# Nanobody against the Clostridium DUF2922 domain: substitution notes

## Sequences and site

The target is a DUF2922 domain-containing protein from Clostridium; the chain shown may be one domain of it. The binder is a nanobody of 120 residues. Both are numbered sequentially along the chains below, so nanobody positions don't follow an antibody numbering scheme.

Target sequence: MDTTQTIKLIFKSSEGEKVSMSINNAKENLKKDEISAAMDTVIEKNIFDTKYGNLVEKAGAQVIERNVTKYEMS

Starting nanobody: EVQLVESGGGLVQPGGSLRLSCTTSTSLYNFIAMGWYRQAPGKQRELVASIILGVLPHYADSMKGRFTISRDNARNTVFLEMNNLTTEDTAVYYCNAVLLEPDGRRADYWGQGTQVTVSS

Computed backbone of the complex, before any changes:
Amino acid sequence: MDTTQTIKLIFKSSEGEKVSMSINNAKENLKKDEISAAMDTVIEKNIFDTKYGNLVEKAGAQVIERNVTKYEMS
Amino acid sequence: EVQLVESGGGLVQPGGSLRLSCTTSTSLYNFIAMGWYRQAPGKQRELVASIILGVLPHYADSMKGRFTISRDNARNTVFLEMNNLTTEDTAVYYCNAVLLEPDGRRADYWGQGTQVTVSS
Repeated sequence: MDTTQTIKLIFKSSEGEKVSMSINNAKENLKKDEISAAMDTVIEKNIFDTKYGNLVEKAGAQVIERNVTKYEMS
Repeated sequence: EVQLVESGGGLVQPGGSLRLSCTTSTSLYNFIAMGWYRQAPGKQRELVASIILGVLPHYADSMKGRFTISRDNARNTVFLEMNNLTTEDTAVYYCNAVLLEPDGRRADYWGQGTQVTVSS
């Protein structure tokens, strides 16, 4: 069974727009506080400069888990 | 205590390439963010590239297409591959890592830096 996690981070920009970004293949079992701290780091260090201004506020996050079971039929 | 050790700097001619390494004392997955910053004489330290949650890379606009950040989790090492260097890239390059401490504080760790000099 192959399991992958995608984390969708949702921010609000200085112009009031919601901006999302996805993190693929994140480590398993990321806790809410780790995700929150990463988002705080993005804001504090002004890492992303978007067309809607800087990211200034956390608007939410989603953890999306995909499980794949493969069967070989011959 | 987390330790970061940079290497790979040196003297290079314009148009040349270098690969910087940052080896950490712990797993790269323990950091919520890692990145490379640089500081030229008389200037403020600026972001070059970062990796968020170990997988999401970001580059400053002036480095796009020339610099690549990558990692080797087995060796606890983050790399910065720099191509098409110009004299404006001359700076001390610092590795940075951000850790979430058990008490909930975010802690920044910095290496000592490695000098990159681009001159003909």

Everything said here about structure and binding comes from computational prediction; nothing has been measured.

The site combines a strand (Met21 to Asn24), the loop after it (Asn25 to Lys27, then Leu30), one face of a helix (Asp33 to Lys45) and the residues just beyond (Ile47, Phe48). Its middle is greasy: Ile23, Leu30, Ala37, Ala38, Val42. Charges ring it, with Asp33, Glu34, Asp40 and Glu44 acidic and Lys27 and Lys45 basic.

In the starting model, CDR2 covers the strand and reaches the helix, CDR1 sits over the two alanines, and CDR3 runs along the acidic side. Each variant below is compared with the parent, meaning the best design so far.

## CDR2 and the Arg106 corner

Predicted status of His58→Ile with Arg106→His: affinity retained from the parent, which stays in place. In the parent, the His58 side chain hydrogen-bonds to the backbone of Ile47 and rests on Ile47 and Phe48; Ile58 loses that bond and touches Lys45 and Phe48. Arg106 pairs with Glu44 and lies against Ala37 and Asp40; His106 keeps the last two contacts without the salt bridge. New contacts from Ile32, Tyr37 and Leu47 may offset the losses, but the pair can't be separated.

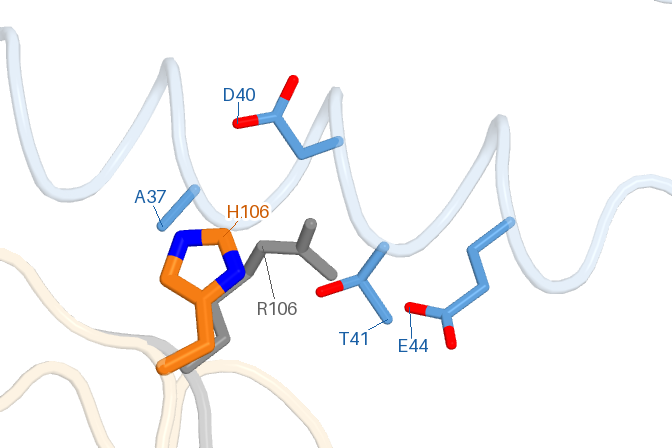
Close-up of Arg106→His, with the old side chain gray, the new one orange and target residues Ala37, Asp40, Thr41 and Glu44 blue. Each close-up shows one of several predicted models, with close polar atoms joined by dashes; a bond that most other predictions lack is treated as absent in the text.

What the Ile52→Asp, Leu56→Ala variant does to predicted binding, relative to the parent, is reduce it. The parent is kept. Ile52 lies on Val42, and Leu56 covers Met21 and Ile23. The variant's model is too uncertain to read new contacts. A likely reason is that a charged residue and a much smaller one replace two greasy side chains, though neither can be blamed alone.

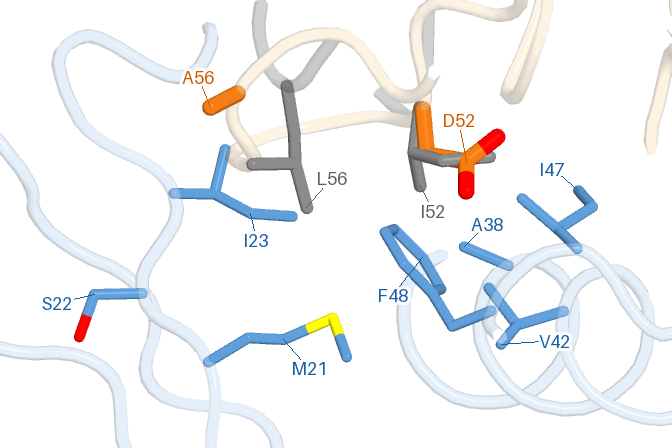
Close-up of Ile52→Asp and Leu56→Ala, laid onto the earlier design's pose, near Ile23, Val42 and Phe48 of the target.

Computed for Leu53→Gln: weaker binding to the target, so Leu53 remains. This CDR2 leucine fills a pocket formed by Ile23, Leu30 and Ala38. Where Gln53 would sit isn't reliably modelled, but a polar amide is probably a poor match for three nonpolar neighbours.

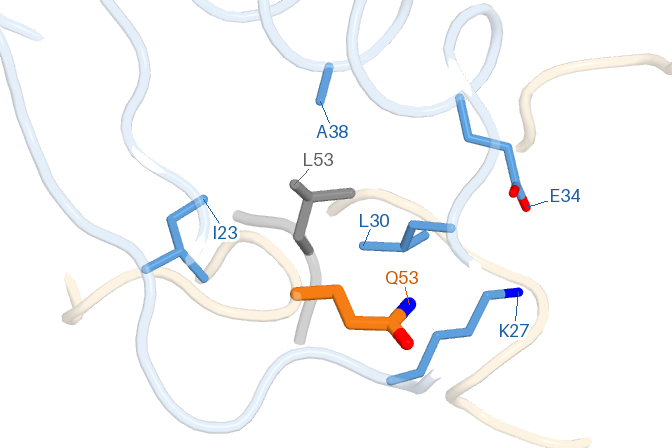
Close-up of Leu53→Gln, laid onto the earlier design's pose, near Ile23, Leu30 and Ala38 of the target.

## CDR1 over the helix, and its neighbours

Predicted status of Ile32→Gln with Ala33→Pro: affinity diminished versus the parent, which carries on unchanged. Ile32 sits on Ala37 and Ala38, while Ala33 only grazes Thr41. Neither replacement has a dependable position in the model. Swapping a greasy side chain for a polar one over two alanines may contribute, but proline changes the same loop, and the two effects are not isolated.

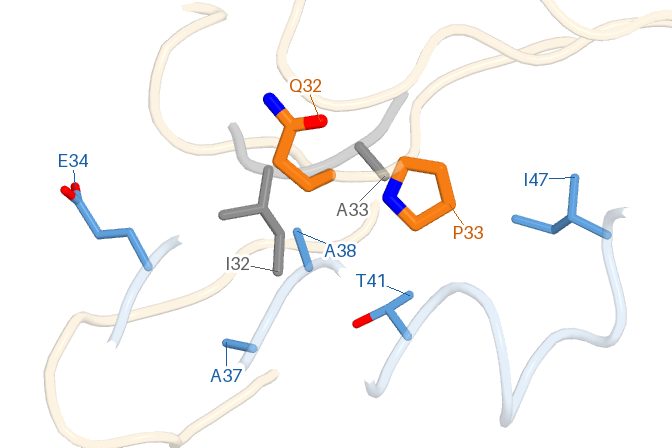
Close-up of Ile32→Gln and Ala33→Pro near Ala37, Ala38 and Thr41 of the target.

What the Arg106→Val variant does to predicted binding, relative to the parent, is reduce it. Arg106 is retained. In CDR3, it forms the salt bridge to Glu44 and rests on Ala37 and Asp40. Val106 can't be placed with confidence; the probable cost is that valine brings neither charge nor polarity to a spot beside two acidic residues.

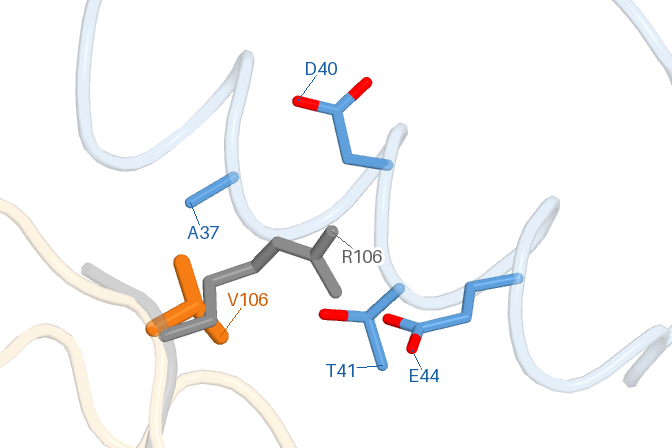
Close-up of Arg106→Val, laid onto the earlier design's pose, near Ala37, Asp40 and Glu44 of the target.

Computed for Ile32→Lys: weaker binding to the target. The substitution is dropped. This is the same CDR1 position over Ala37 and Ala38, now tested by itself. The model gives no trustworthy contacts for Lys32, but placing a charge against two alanines is likely unfavourable, even with Glu34 close by.

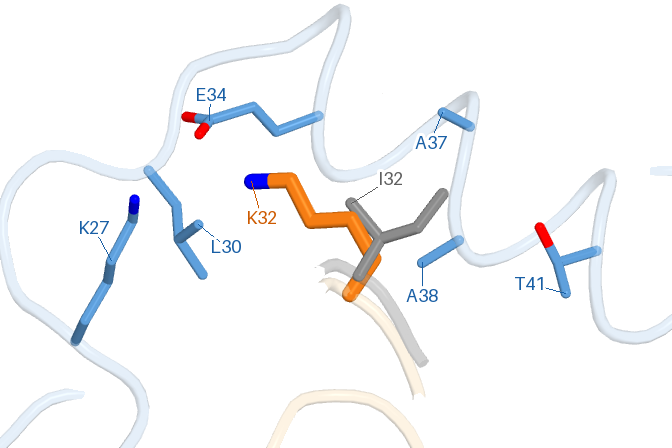
Close-up of Ile32→Lys, laid onto the earlier design's pose, near Glu34, Ala37 and Ala38 of the target.

Predicted status of Ile32→Tyr with Leu53→Gln: affinity diminished versus the parent, which is kept. Ile32 contacts the alanine pair, and Leu53 contacts Ile23, Leu30 and Ala38; neither new side chain is modelled firmly enough to describe. Leu53→Gln is already predicted to weaken binding alone, so it may account for the result, and tyrosine at 32 remains unjudged.

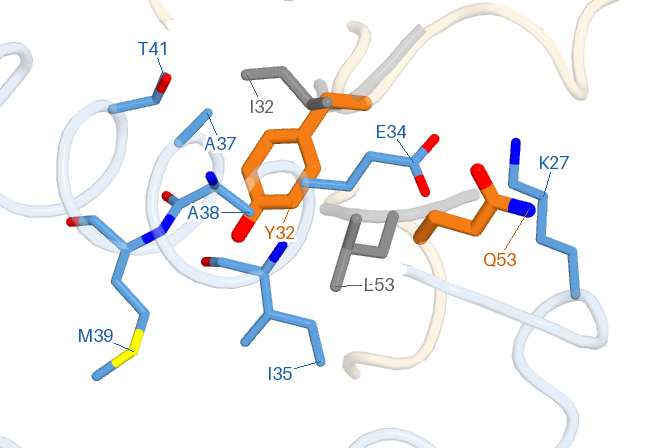
Close-up of Ile32→Tyr and Leu53→Gln, laid onto the earlier design's pose, near Ala37 and Ala38 of the target.

## The CDR3 flank

What the Leu100→Arg variant does to predicted binding, relative to the parent, is reduce it, and Leu100 stays. This leucine lies against Asp33, Glu34 and Ala37. Two acids might seem to invite an arginine, so charge matching alone doesn't predict the outcome. With Arg100 unsettled in the model, the contacts offer no explanation.

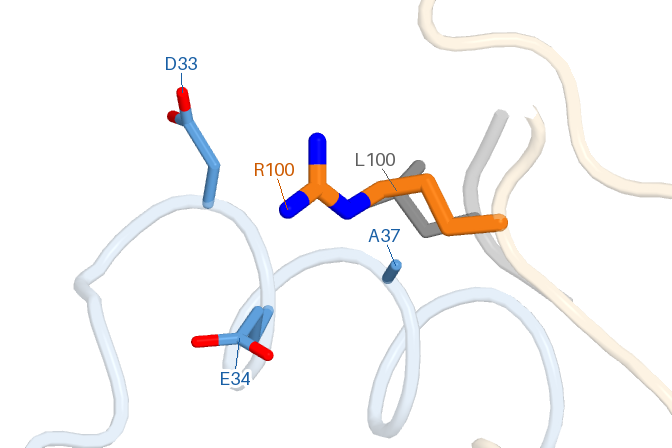
Close-up of Leu100→Arg near Asp33, Glu34 and Ala37 of the target.

Computed for Asn96→Tyr: unaltered binding to the target. The parent keeps its asparagine. Asn96 has only a marginal contact with Lys45, whereas Tyr96 lies firmly against it. The larger aromatic ring gains surface, yet that gain doesn't show in the predicted affinity, and the contacts don't say what offsets it.

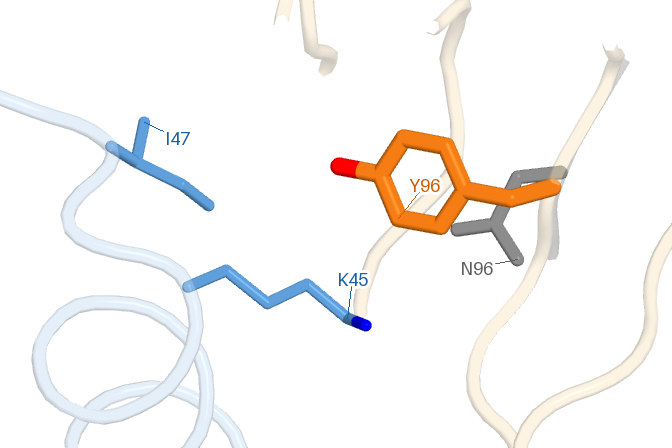
Close-up of Asn96→Tyr near Lys45 and Ile47 of the target.

Predicted status of Ala107→Gly: affinity improved over the parent, and Gly107 is carried forward. Residue 107 has no steady contact with the target before or after. The changes are next door: Arg106 gains a hydrogen bond to Thr41, while Leu100 loses Ala37. Glycine's greater flexibility may let CDR3 settle differently, but this is a tentative reading.

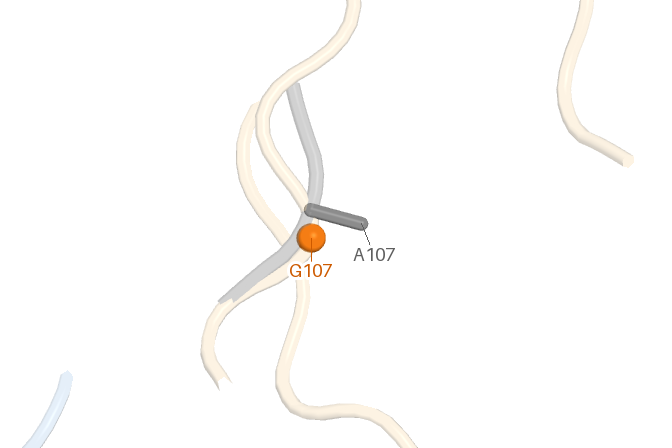
Close-up of Ala107→Gly, where no target residue is close enough to be drawn.

What the Ser50→Arg, Asp108→Asn variant does to predicted binding, relative to the new parent, is reduce it. Neither change is kept. Ser50, in CDR2, touches Ile47. Asp108 has a salt bridge to Lys45 but also lies near the like-charged Glu44. The replacements have no dependable pose. Losing the charge that pairs with Lys45 could matter, as could the bulk of Arg50; the pair leaves this open.

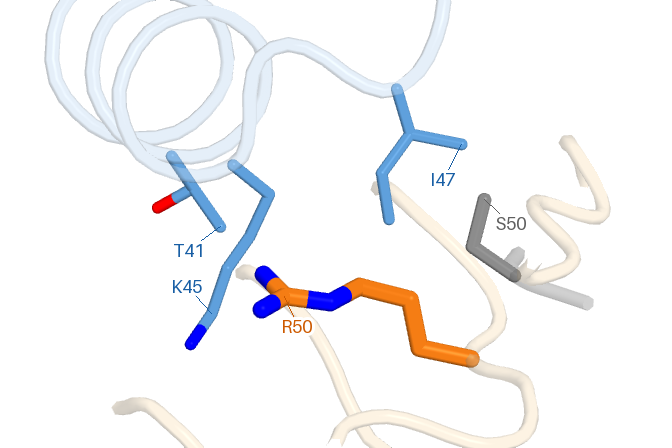
Close-up of Ser50→Arg near Thr41, Lys45 and Ile47 of the target.

## CDR1 and CDR2 across the strand and helix

Computed for Tyr29→Asp with Ile32→Val: tighter binding to the target. Both substitutions enter the parent. Residue 29 hydrogen-bonds to Lys27 through its own backbone, and does so with either side chain. Val32 keeps Ala37 and Ala38 and adds Glu34, while Ala33 now reaches Thr41. Valine preserves the greasy character over the alanines, and aspartate puts a negative charge near Lys27; which matters more isn't resolved.

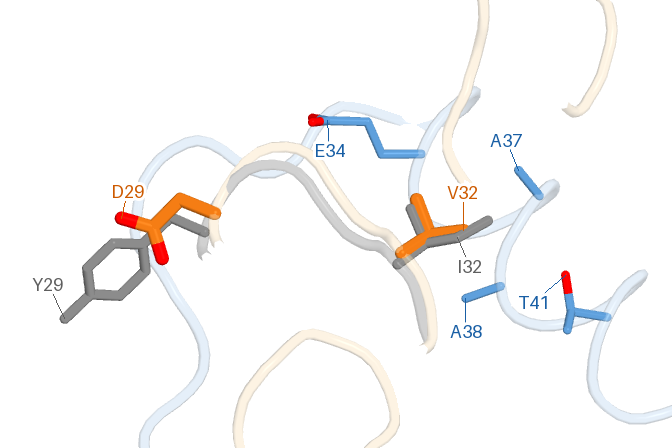
Close-up of Ile32→Val and Tyr29→Asp near Glu34, Ala37, Ala38 and Thr41 of the target.

Predicted status of Leu53→Val: affinity diminished versus the parent, which retains Leu53. The leucine spans Ile23, Leu30 and Ala38; valine holds the first two and loses Ala38. Val55 picks up Ala26, without rescuing the result. Valine is just as nonpolar, so the likely shortfall is size.

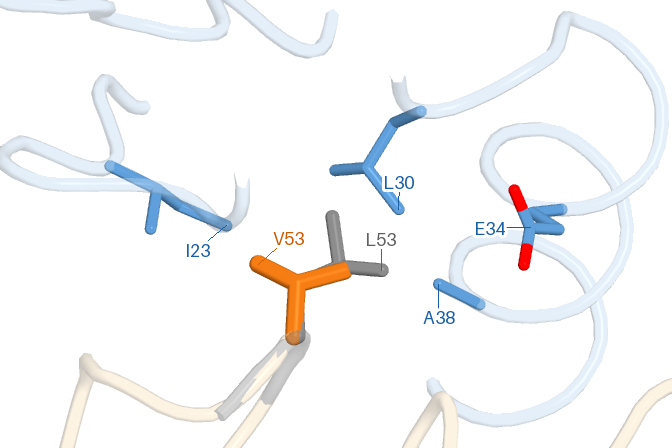
Close-up of Leu53→Val near Ile23, Leu30 and Ala38 of the target.

What the Val55→Ala variant does to predicted binding, relative to the parent, is improve it, and Ala55 is carried forward. Val55 touches Ile23 and Asn25; Ala55 touches Ile23 and Ala26. Nearby, Leu53 and Leu56 gain backbone hydrogen bonds to Lys27 and Asn24, while Ala33, Ser50 and Ile52 each lose a contact. A smaller side chain may let CDR2 sit better along the strand.

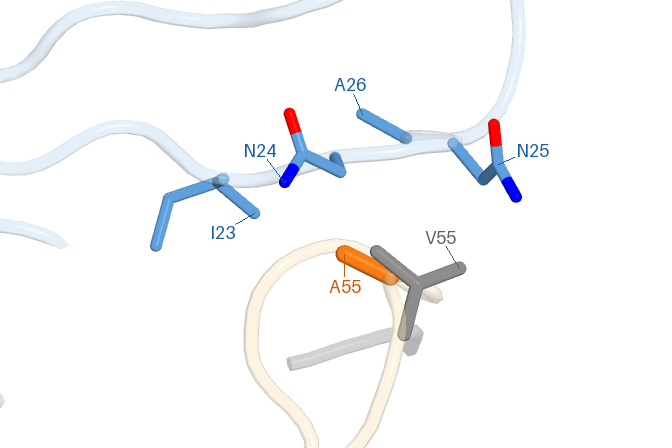
Close-up of Val55→Ala near Ile23, Asn24, Asn25 and Ala26 of the target.

Computed for Asp29→Glu: unaltered binding to the target. Asp29 stays in the parent. The hydrogen bond to Lys27 comes from the binder's backbone and persists in both. Since the two side chains also carry the same charge, the extra length probably makes little difference here.

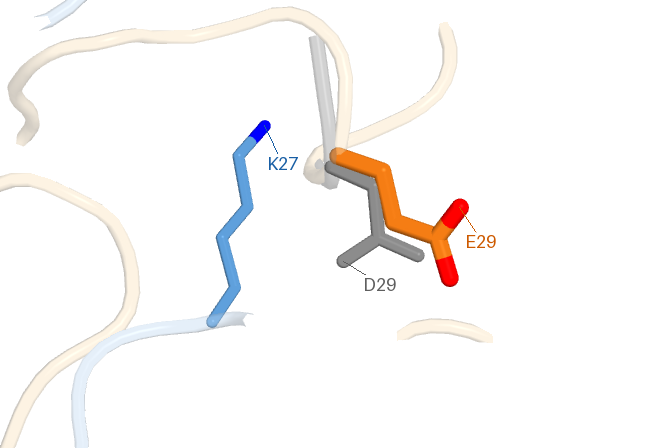
Close-up of Asp29→Glu near Lys27 of the target.

Predicted status of Ala33→Phe: affinity improved over the parent, and Phe33 is adopted. Ala33 scarcely meets Thr41, whereas Phe33 covers Thr41, Lys45 and Ile47. Ile52 also regains Val42, although Leu53 gives up its backbone hydrogen bond to Lys27. The large aromatic side chain plausibly fills space that alanine leaves empty.

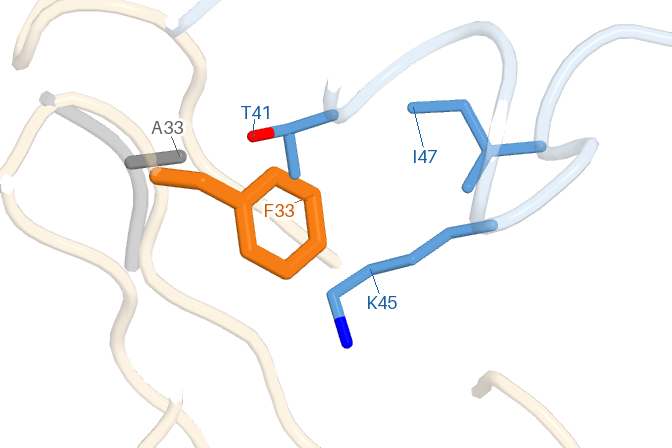
Close-up of Ala33→Phe near Thr41, Lys45 and Ile47 of the target.

## The Leu99 and Leu100 stretch of CDR3

What the Leu100→Pro variant does to predicted binding, relative to the parent, is essentially nothing. Leu100 remains by default. It rests on Asp33 and Glu34, while Pro100 has just a faint contact with Glu34. Losing so much contact without a predicted penalty suggests that the leucine contributes little here.

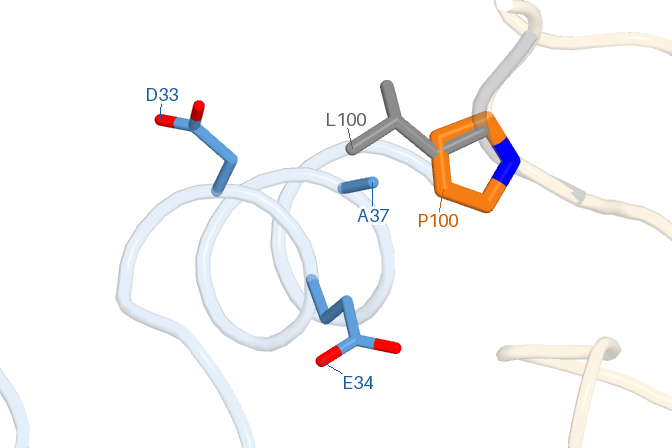
Close-up of Leu100→Pro near Asp33, Glu34 and Ala37 of the target.

Computed for Leu99→Arg: unaltered binding to the target, and the parent keeps Leu99. Neither side chain has a steady contact with the target, which fits the lack of effect. Leu100 does regain Ala37 in this variant, with no visible benefit.

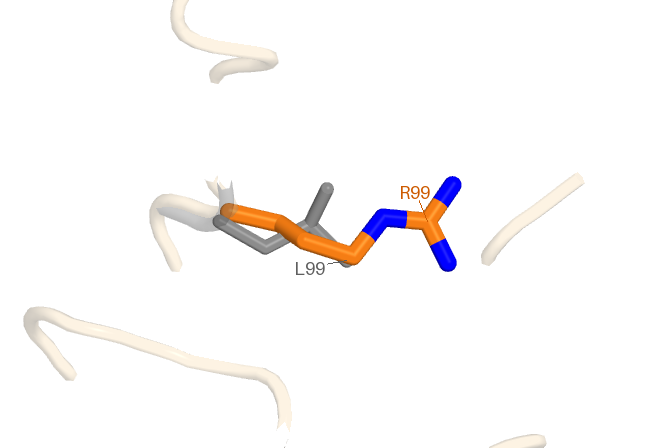
Close-up of Leu99→Arg, where no target residue is close enough to be drawn.

## The resulting design

The best design is the parent carrying Tyr29→Asp, Ile32→Val, Ala33→Phe, Val55→Ala and Ala107→Gly. It is predicted to bind far better than the starting nanobody, though confidence in its modelled interface is only moderate.

Final nanobody: EVQLVESGGGLVQPGGSLRLSCTTSTSLDNFVFMGWYRQAPGKQRELVASIILGALPHYADSMKGRFTISRDNARNTVFLEMNNLTTEDTAVYYCNAVLLEPDGRRGDYWGQGTQVTVSS

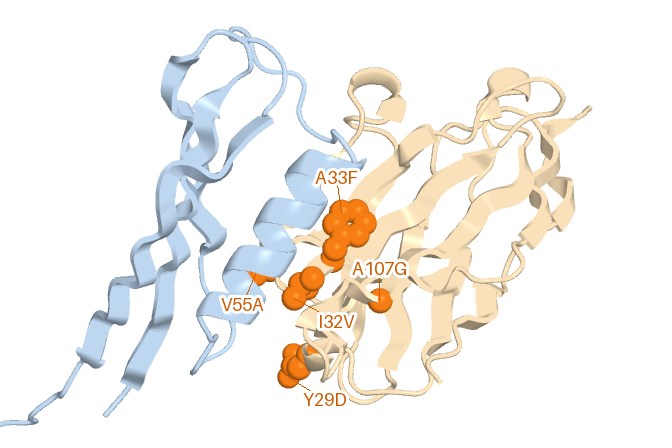
The whole final complex, target pale blue and binder pale orange, with the side chains that differ from the start as orange spheres.

## What this target wants from a binder

The predictions favor a greasy centre with charges placed at its edges. Position 53 is the clearest case: it needs a leucine-sized nonpolar side chain for Ile23, Leu30 and Ala38, since glutamine is too polar and valine apparently too small. Position 32 suits isoleucine or valine over Ala37 and Ala38, and lysine is best avoided. Position 33 rewards a large aromatic near Thr41, Lys45 and Ile47, while position 55 favors a small alanine beside the strand.

At the rim, arginine at 106 suits Asp40 and Glu44, and valine there is a poor choice. Histidine may be tolerated, but it was tried only alongside a change at 58. Aspartate at 108 pairs with Lys45 and seems worth keeping, with less certainty because its replacement came with another. The same caution covers the nonpolar residues at 52 and 56. At 29, aspartate and glutamate are predicted to be equivalent near Lys27.

More contact isn't always better: tyrosine at 96 adds some without predicted gain, and proline at 100 loses some without predicted harm. Arginine at 100 is still one to avoid, despite the acids nearby. Residues that don't touch the target can count too, as glycine at 107 suggests.